User: The binder covers a mostly helical patch on the putative glutaredoxin-like protein NrdH from Mycoplasmatota. What does that surface offer?

Target sequence: MSVIMITKDNCPQCNKLKMFLKLALNNKYEKDILIVNRETNTKEYEELTSKYQVLTLPAMIAGDEVLTKTEPSNVVNFLEKHIGKK

Starting binder sequence: DNFFFSFIFANRFIARLVEEVFNEKRDVIMRLIRLYKENGMSEEEIIERMLFVVIMEIMFRNGEEDGSLEKYKDVFKKYTRKYVRKYLKEIERQ

Predicted complex (target, then binder):
């Protein structure tokens, strides 16, 4: 099951989440996460943020569930719940 | 010696913040430390990775601005090392 990460350019918190996924999680979820960036995937971004009522960035989406408080512990729990432990 | 007392208060405050992260997020932190150990990281490498994680947790938890905690990095590292060592000993006993 894939997790969608909603981002934009010039977003310090988006960059921190990307660094956490790369460095703290050793990219173990890289192939499980689809990045939808406001500037490069504008149509998909607008559809997803409207559908899931995403008001803050970054956000992660899996199925009907949205994570907006993307602190490390919440991100790990979210990825383990929807993708699985690695 | 107002500077000395200010340092002591900041040190105690940071010690509490780090302790709260390790205790309240214990399950996630243990999983990360175990991952790093299984990946062959040294104790010092694990401490550096956990320092990054702990600072991120505190920034989100307390609404701290980016970079506001940098001047206390050595104090955060001191207490992160303490708890990483404690958790590594717990892992070895299992």
């Amino acid at each position: 099951m894939s997790v969608i990460m909603i981002t934009k350019d010039n977003c310090p918190q988006c960059n921190k989440l990307k660094m956490f996924l790369k460095l703290a999680l050793n990219n173990k979820y890289e192939k499980d996460i689809l990045i939808v960036n406001r500037e490069t995937n504008t149509k998909e971004y607008e559809e997803l943020t409207s559908k899931y009522q995403v008001l803050t960035l970054p956000a992660m989406i899996a199925g009907d569930e949205v994570l907006t408080k993307t602190e490390p512990s919440n991100v790990v729990n979210f990825l383990e719940k929807h993708i699985g432990k690695k | 010696d107002n500077f000395f007392f200010s340092f002591i208060f900041a040190n105690r405050f940071i010690a509490r913040l780090v302790e709260e992260v390790f205790n309240e997020k214990r399950d996630v932190i243990m999983r990360l430390i175990r991952l790093y150990k299984e990946n062959g990281m040294s104790e010092e490498e694990i401490i550096e990775r956990m320092l990054f994680v702990v600072i991120m947790e505190i920034m989100f938890r307390n609404g701290e601005e980016d970079g506001s905690l940098e001047k206390y990095k050595d104090v955060f590292k001191k207490y992160t090392r303490k708890y990483v060592r404690k958790y590594l000993k717990e892992i070895e006993r299992q």

Expert: The target presents nonpolar Met19, Phe20, Leu23, Ala24, Pro72 and Val76, along with polar Lys16, Asn26, Glu71, Ser73, Asn77 and Glu80. The binder covers the patch mainly with its first two helices. Every structure and every effect on binding here is computed, not measured.

User: What do R31Q and E57V do to the starting binder?

Expert: This candidate is predicted to bind more weakly, and its placement on the target is uncertain. In the starting binder, Arg31 forms a salt bridge with the target's Glu80, while Glu57 hydrogen-bonds to the backbone and side chain of the target's Ser73. Glutamine lacks the charge and valine the polar group, so either could be responsible. The starting binder remains the current lead.

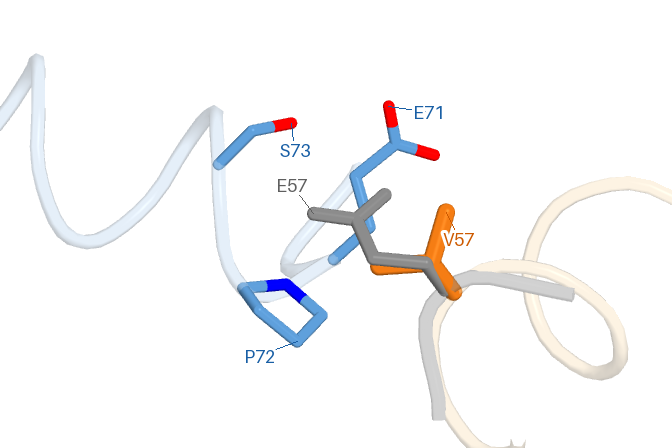
E57V laid onto the starting pose near target Glu71, Pro72 and Ser73, with the old side chain gray, the new one orange and target residues blue. Only one of the repeated predictions is pictured each time, with dashes for its possible hydrogen bonds; the text counts only contacts that most of the models share.

User: And R31F with M56L?

Expert: Predicted binding is tighter, and both substitutions enter the current lead. On the first helix, Phe31 trades arginine's polar bonds for packing against the target's Lys28, Val76 and Glu80, whose side-chain carbons can support a ring. On the second, Leu56 keeps methionine's contacts with target Lys16, Phe20 and Pro72, and nearby Phe60 now reaches Lys16. Better nonpolar packing is a plausible cause, though the credit cannot be divided.

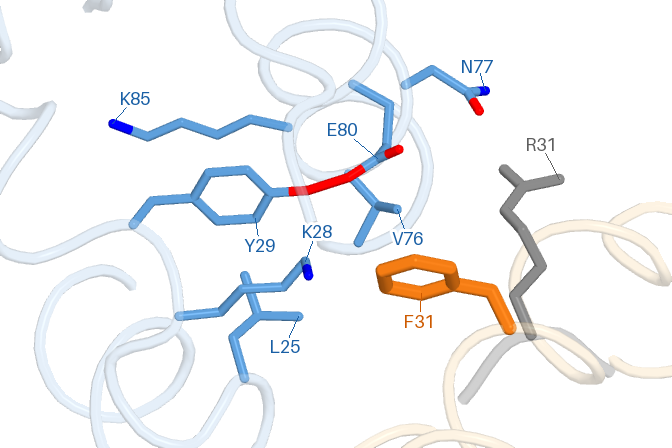
R31F among target Leu25, Lys28, Tyr29, Val76, Asn77 and Glu80.

User: How about K25H and E64A?

Expert: The pair is expected to bind more weakly and is dropped. His25 hydrogen-bonds to the target's Ser73 just as lysine does, and binder loop position 64 only grazes target Lys16 either way. The binder's Phe60 slips off Lys16, but the contacts explain little else.

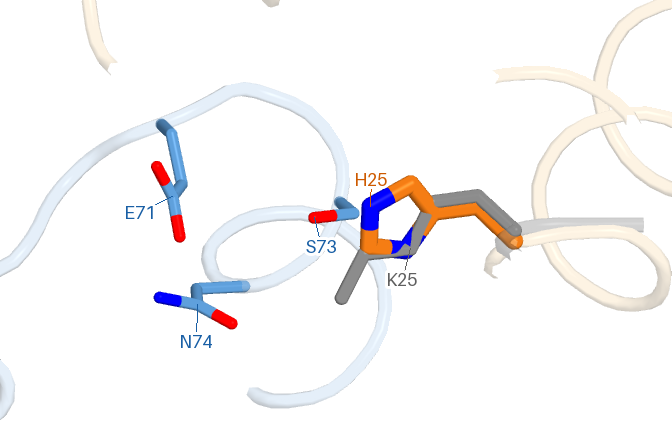
K25H beside target Glu71, Ser73 and Asn74.

User: What happens with R49K and F52M?

Expert: Predicted binding is about the same, so the current lead stays. Lys49 preserves arginine's hydrogen bonds to the target's Asn26 and Leu23 backbone. Met52 leaves target Met19 and Phe20, which the phenylalanine covers, and lies against Leu23 and Ala24. The binder's Leu56 picks up Met19 while its Val53 loses Phe20, suggesting that the packing shifts with little net effect.

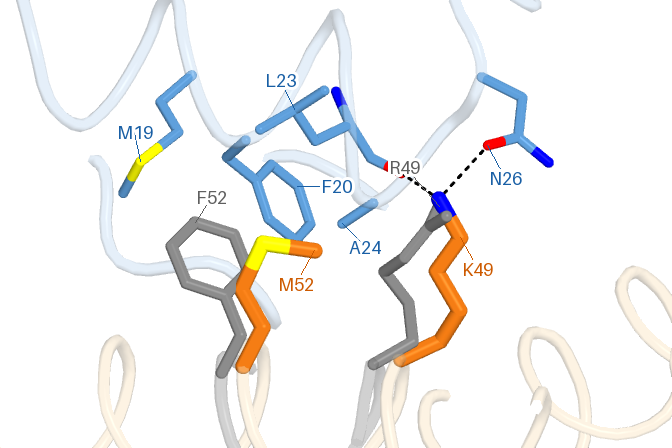
F52M and R49K near target Met19, Phe20, Leu23, Ala24 and Asn26.

User: What about N39H with L56Q?

Expert: This one is predicted to bind more weakly, and neither substitution is kept. His39 gains a hydrogen bond to the target's Asn26, which asparagine hardly reaches. Gln56, however, retains only Pro72 of leucine's target partners, and the binder's Phe60 loses Gln13 and Lys16. A polar amide probably suits the greasy surface around target Phe20 poorly.

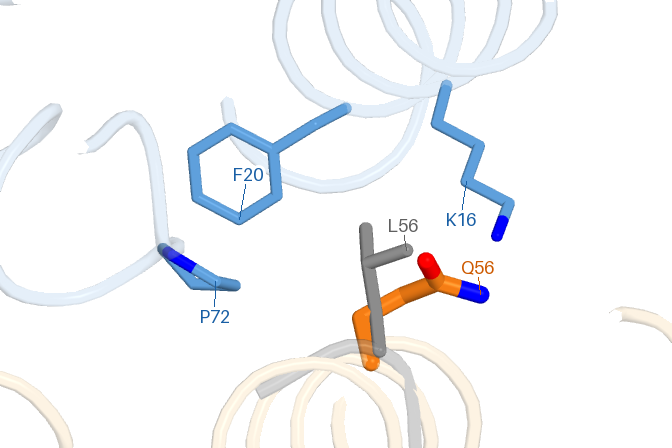
L56Q facing target Lys16, Phe20 and Pro72.

User: And K25Y with F60D?

Expert: Binding is predicted to be much weaker, with no reliable docked arrangement, so both are discarded. In the current lead, Lys25 bonds to the target's Ser73, and Phe60 spans target Gln13, Lys16, Thr70, Glu71 and Pro72. Aspartate might be repelled by Glu71, or tyrosine might crowd Ser73.

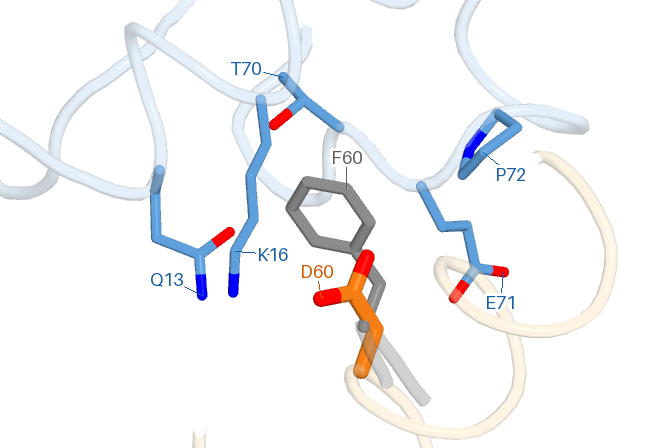
F60D laid onto the current lead's pose near target Gln13, Lys16, Thr70, Glu71 and Pro72.

User: How do F31Y, N39L and E65D fare?

Expert: Together they are predicted to bind more weakly, and are set aside. Tyrosine adds a hydroxyl to the ring resting on target Lys28, Val76 and Glu80, where it might be awkward to bury. The binder's Asn39 and Glu65 have little contact to lose. The candidate's position is too uncertain to single out a cause.

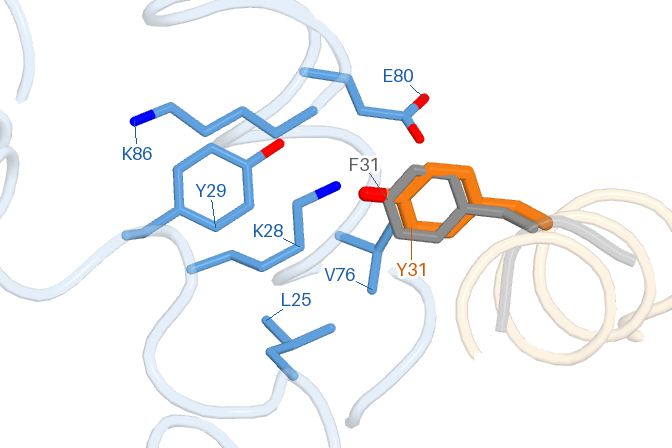
F31Y near target Leu25, Lys28, Tyr29, Val76 and Glu80.

User: What of L35M and E57K?

Expert: Far weaker binding is predicted, and the current lead is unchanged. Its Leu35 rests on the target's Leu25, and its Glu57 sits close to the target's Glu71. Lysine would relieve that like-charge pairing, but cannot accept glutamate's hydrogen bonds from Ser73. Those bonds may matter more, although the placement is unreliable and methionine could contribute.

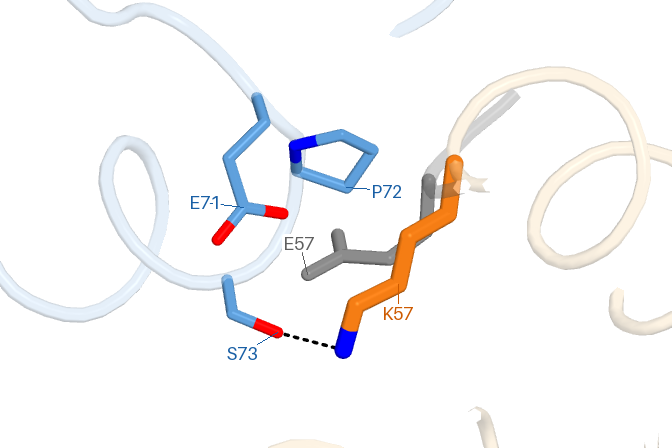
E57K beside target Glu71, Pro72 and Ser73.

User: Suppose F31R is paired with F60Q?

Expert: That candidate is expected to bind more weakly and is not kept. Arg31 regains the salt bridge to target Glu80, but gives up packing on Lys28 and Val76 and approaches the similarly charged Lys85. Gln60 hydrogen-bonds to target Gln13 and touches Glu71, covering less than phenylalanine. The new polar bonds apparently fail to offset these costs.

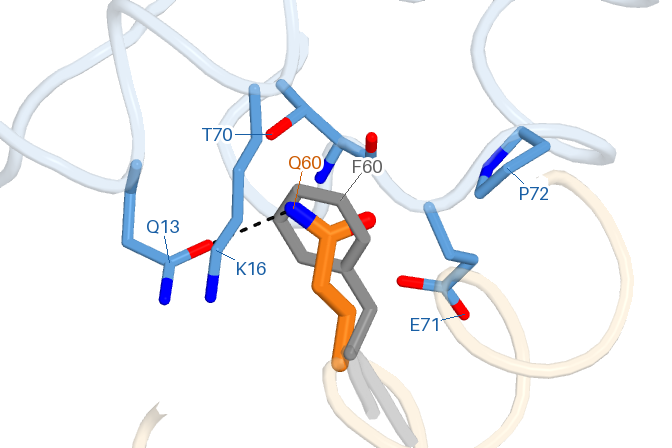
F60Q near target Gln13, Lys16, Thr70, Glu71 and Pro72.

User: And R49K, F60G and G67E?

Expert: The trio is predicted to bind more tightly and becomes the current lead. Lys49 keeps the bond to the target's Leu23 backbone but not to Asn26. Gly60 surrenders nearly all the ring's contacts, and Glu67, on the third helix, makes no lasting one. Meanwhile the binder's Val53 settles against target Pro72, and its Glu57 escapes the repulsion from Glu71. Removing the ring may let the helix seat better, but no substitution is isolated.

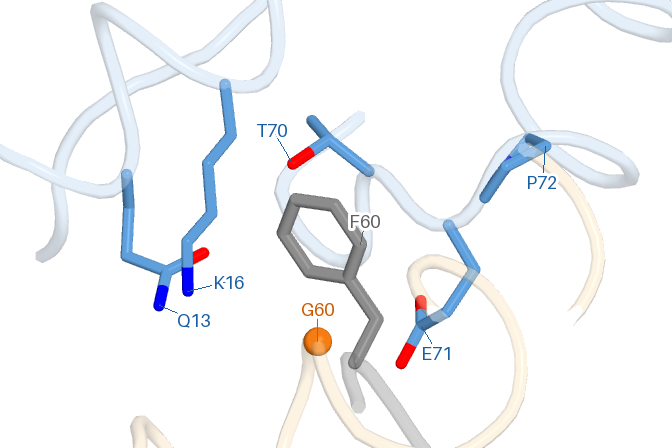
F60G near target Gln13, Lys16, Thr70, Glu71 and Pro72.

User: What do K49E and G63W do?

Expert: They make predicted binding much weaker, and are dropped. Lys49 can donate a hydrogen bond to the target's Leu23 backbone, whereas Glu49 loses that link and bonds to the Ala24 backbone instead. In the binder's loop, Trp63 only brushes target Gln13 and Lys16. The charge reversal may hurt, as may losing a flexible glycine.

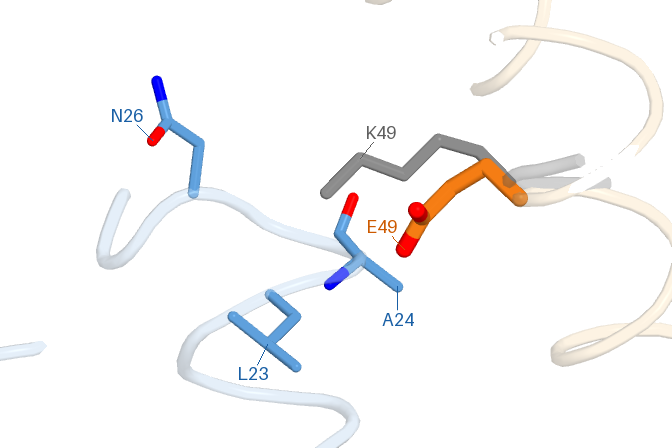
K49E beside target Leu23, Ala24 and Asn26.

User: How about I29V with Y36W?

Expert: Tighter binding is predicted, so both join the current lead. Like tyrosine, Trp36 lies against the target's Ala24 and hydrogen-bonds to its backbone. Binder position 29 makes no persistent contact either way, and the binder's Phe52 leaves Ala24. The larger ring may fit better, but the contacts do not account for the gain.

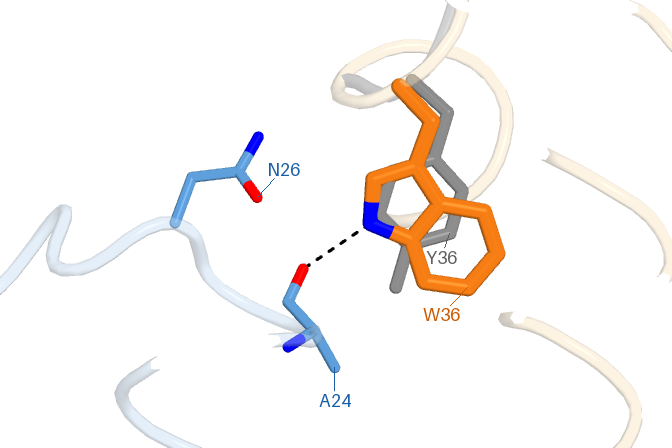
Y36W beside target Ala24 and Asn26.

User: And K25R, L35F and E57G?

Expert: This candidate is predicted to bind far more weakly, finds no dependable placement and is discarded. Arginine enlarges the residue touching target Ser73, and phenylalanine could crowd target Leu25. Glycine removes Glu57's hydrogen bonds to Ser73 and may loosen the helix, so several causes are possible.

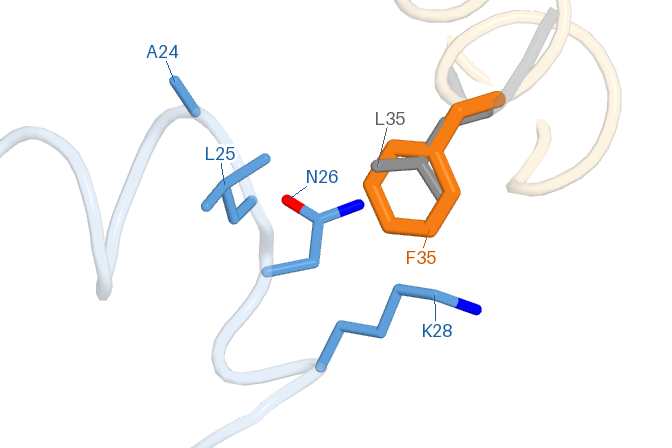
L35F laid onto the current lead's pose near target Ala24, Leu25, Asn26 and Lys28.

User: What about E57Y with R61E?

Expert: Predicted binding is again much weaker, with the docking uncertain, and the current lead stands. Tyrosine puts a bulky ring where glutamate bonds to target Ser73. The binder's Arg61 only skims target Glu71, but replacing it with an acid could add repulsion there.

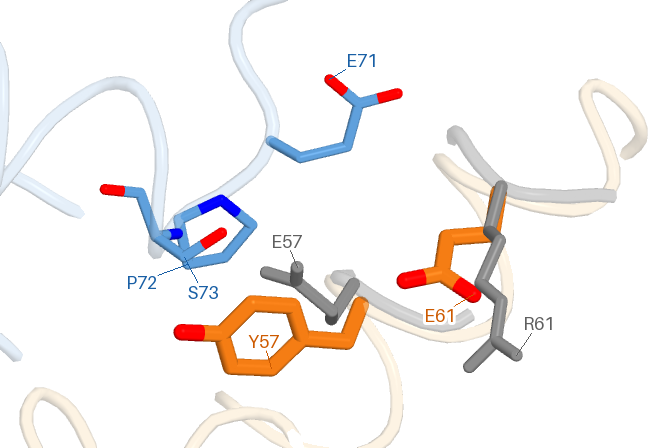
R61E and E57Y near target Glu71, Pro72 and Ser73.

User: What happens with N2K and Y79N?

Expert: Predicted binding is essentially unchanged, and neither is carried forward. These positions, on the binder's first and third helices, make no regular contact with the target before or after. A salt bridge appears between binder Glu65 and target Lys16, without evident benefit.

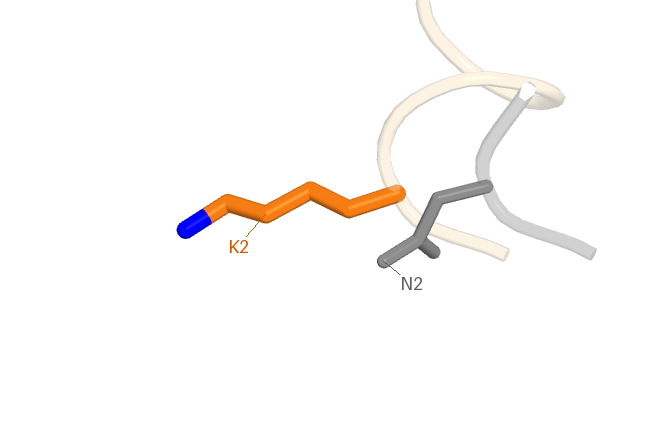
N2K, with no target residue close enough to draw.

User: And N39L with M41F?

Expert: This pair is predicted to bind more tightly, and both are kept. Leu39 rests against the target's Asn26, which asparagine scarcely reaches, while loop position 41 stays at the fringe of that residue. The Glu65 bridge to target Lys16 appears too, but it brings no clear gain in the previous candidate. Closer packing at Asn26 may help, though N39L is never tested alone and also appears in a candidate with weaker predicted binding.

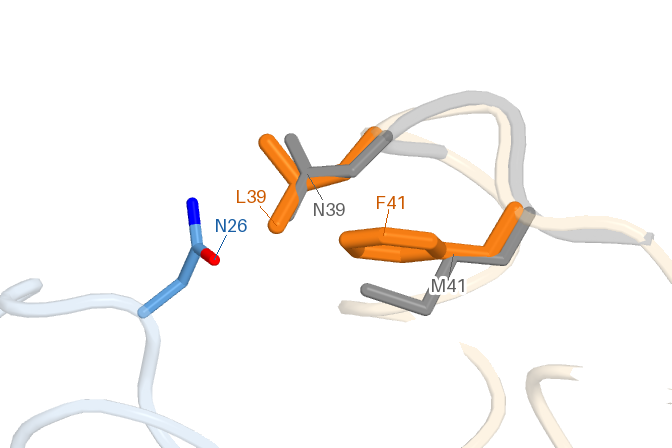
N39L and M41F beside target Asn26.

User: Which design is best overall, and what does this target want?

Expert: The best is that last candidate, carrying I29V, R31F, Y36W, N39L, M41F, R49K, M56L, F60G and G67E. It has a confidently modelled interface and is predicted to bind far more tightly than the starting binder.

Final binder sequence: DNFFFSFIFANRFIARLVEEVFNEKRDVVMFLIRLWKELGFSEEEIIEKMLFVVILEIMGRNGEEDESLEKYKDVFKKYTRKYVRKYLKEIERQ

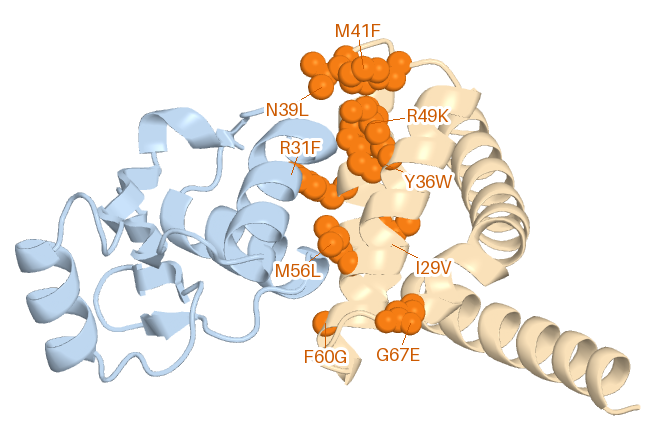
The whole final complex, with the target pale blue, the binder pale orange and side chains that differ from the start as orange spheres.

The predictions favor nonpolar side chains at binder positions 52, 53 and 56, covering the target's Met19, Phe20 and Pro72. Along the first helix they favor Val28 and Phe31 over target Val76, Leu35 on target Leu25, and Leu39 against target Asn26. Polar anchors complete the fit: binder Trp36 and Lys49 bond to the target backbone at Ala24 and Leu23, and binder Glu57 bonds to Ser73. Position 49 seems to accept either lysine or arginine, and position 60 can do without a side chain.

The predictions argue against replacing Glu57, since every candidate that does so loses a reliable placement. They also disfavor a polar residue at binder position 56 and acids at 49 or 60. Because the substitutions always come in groups, each of these preferences remains an inference.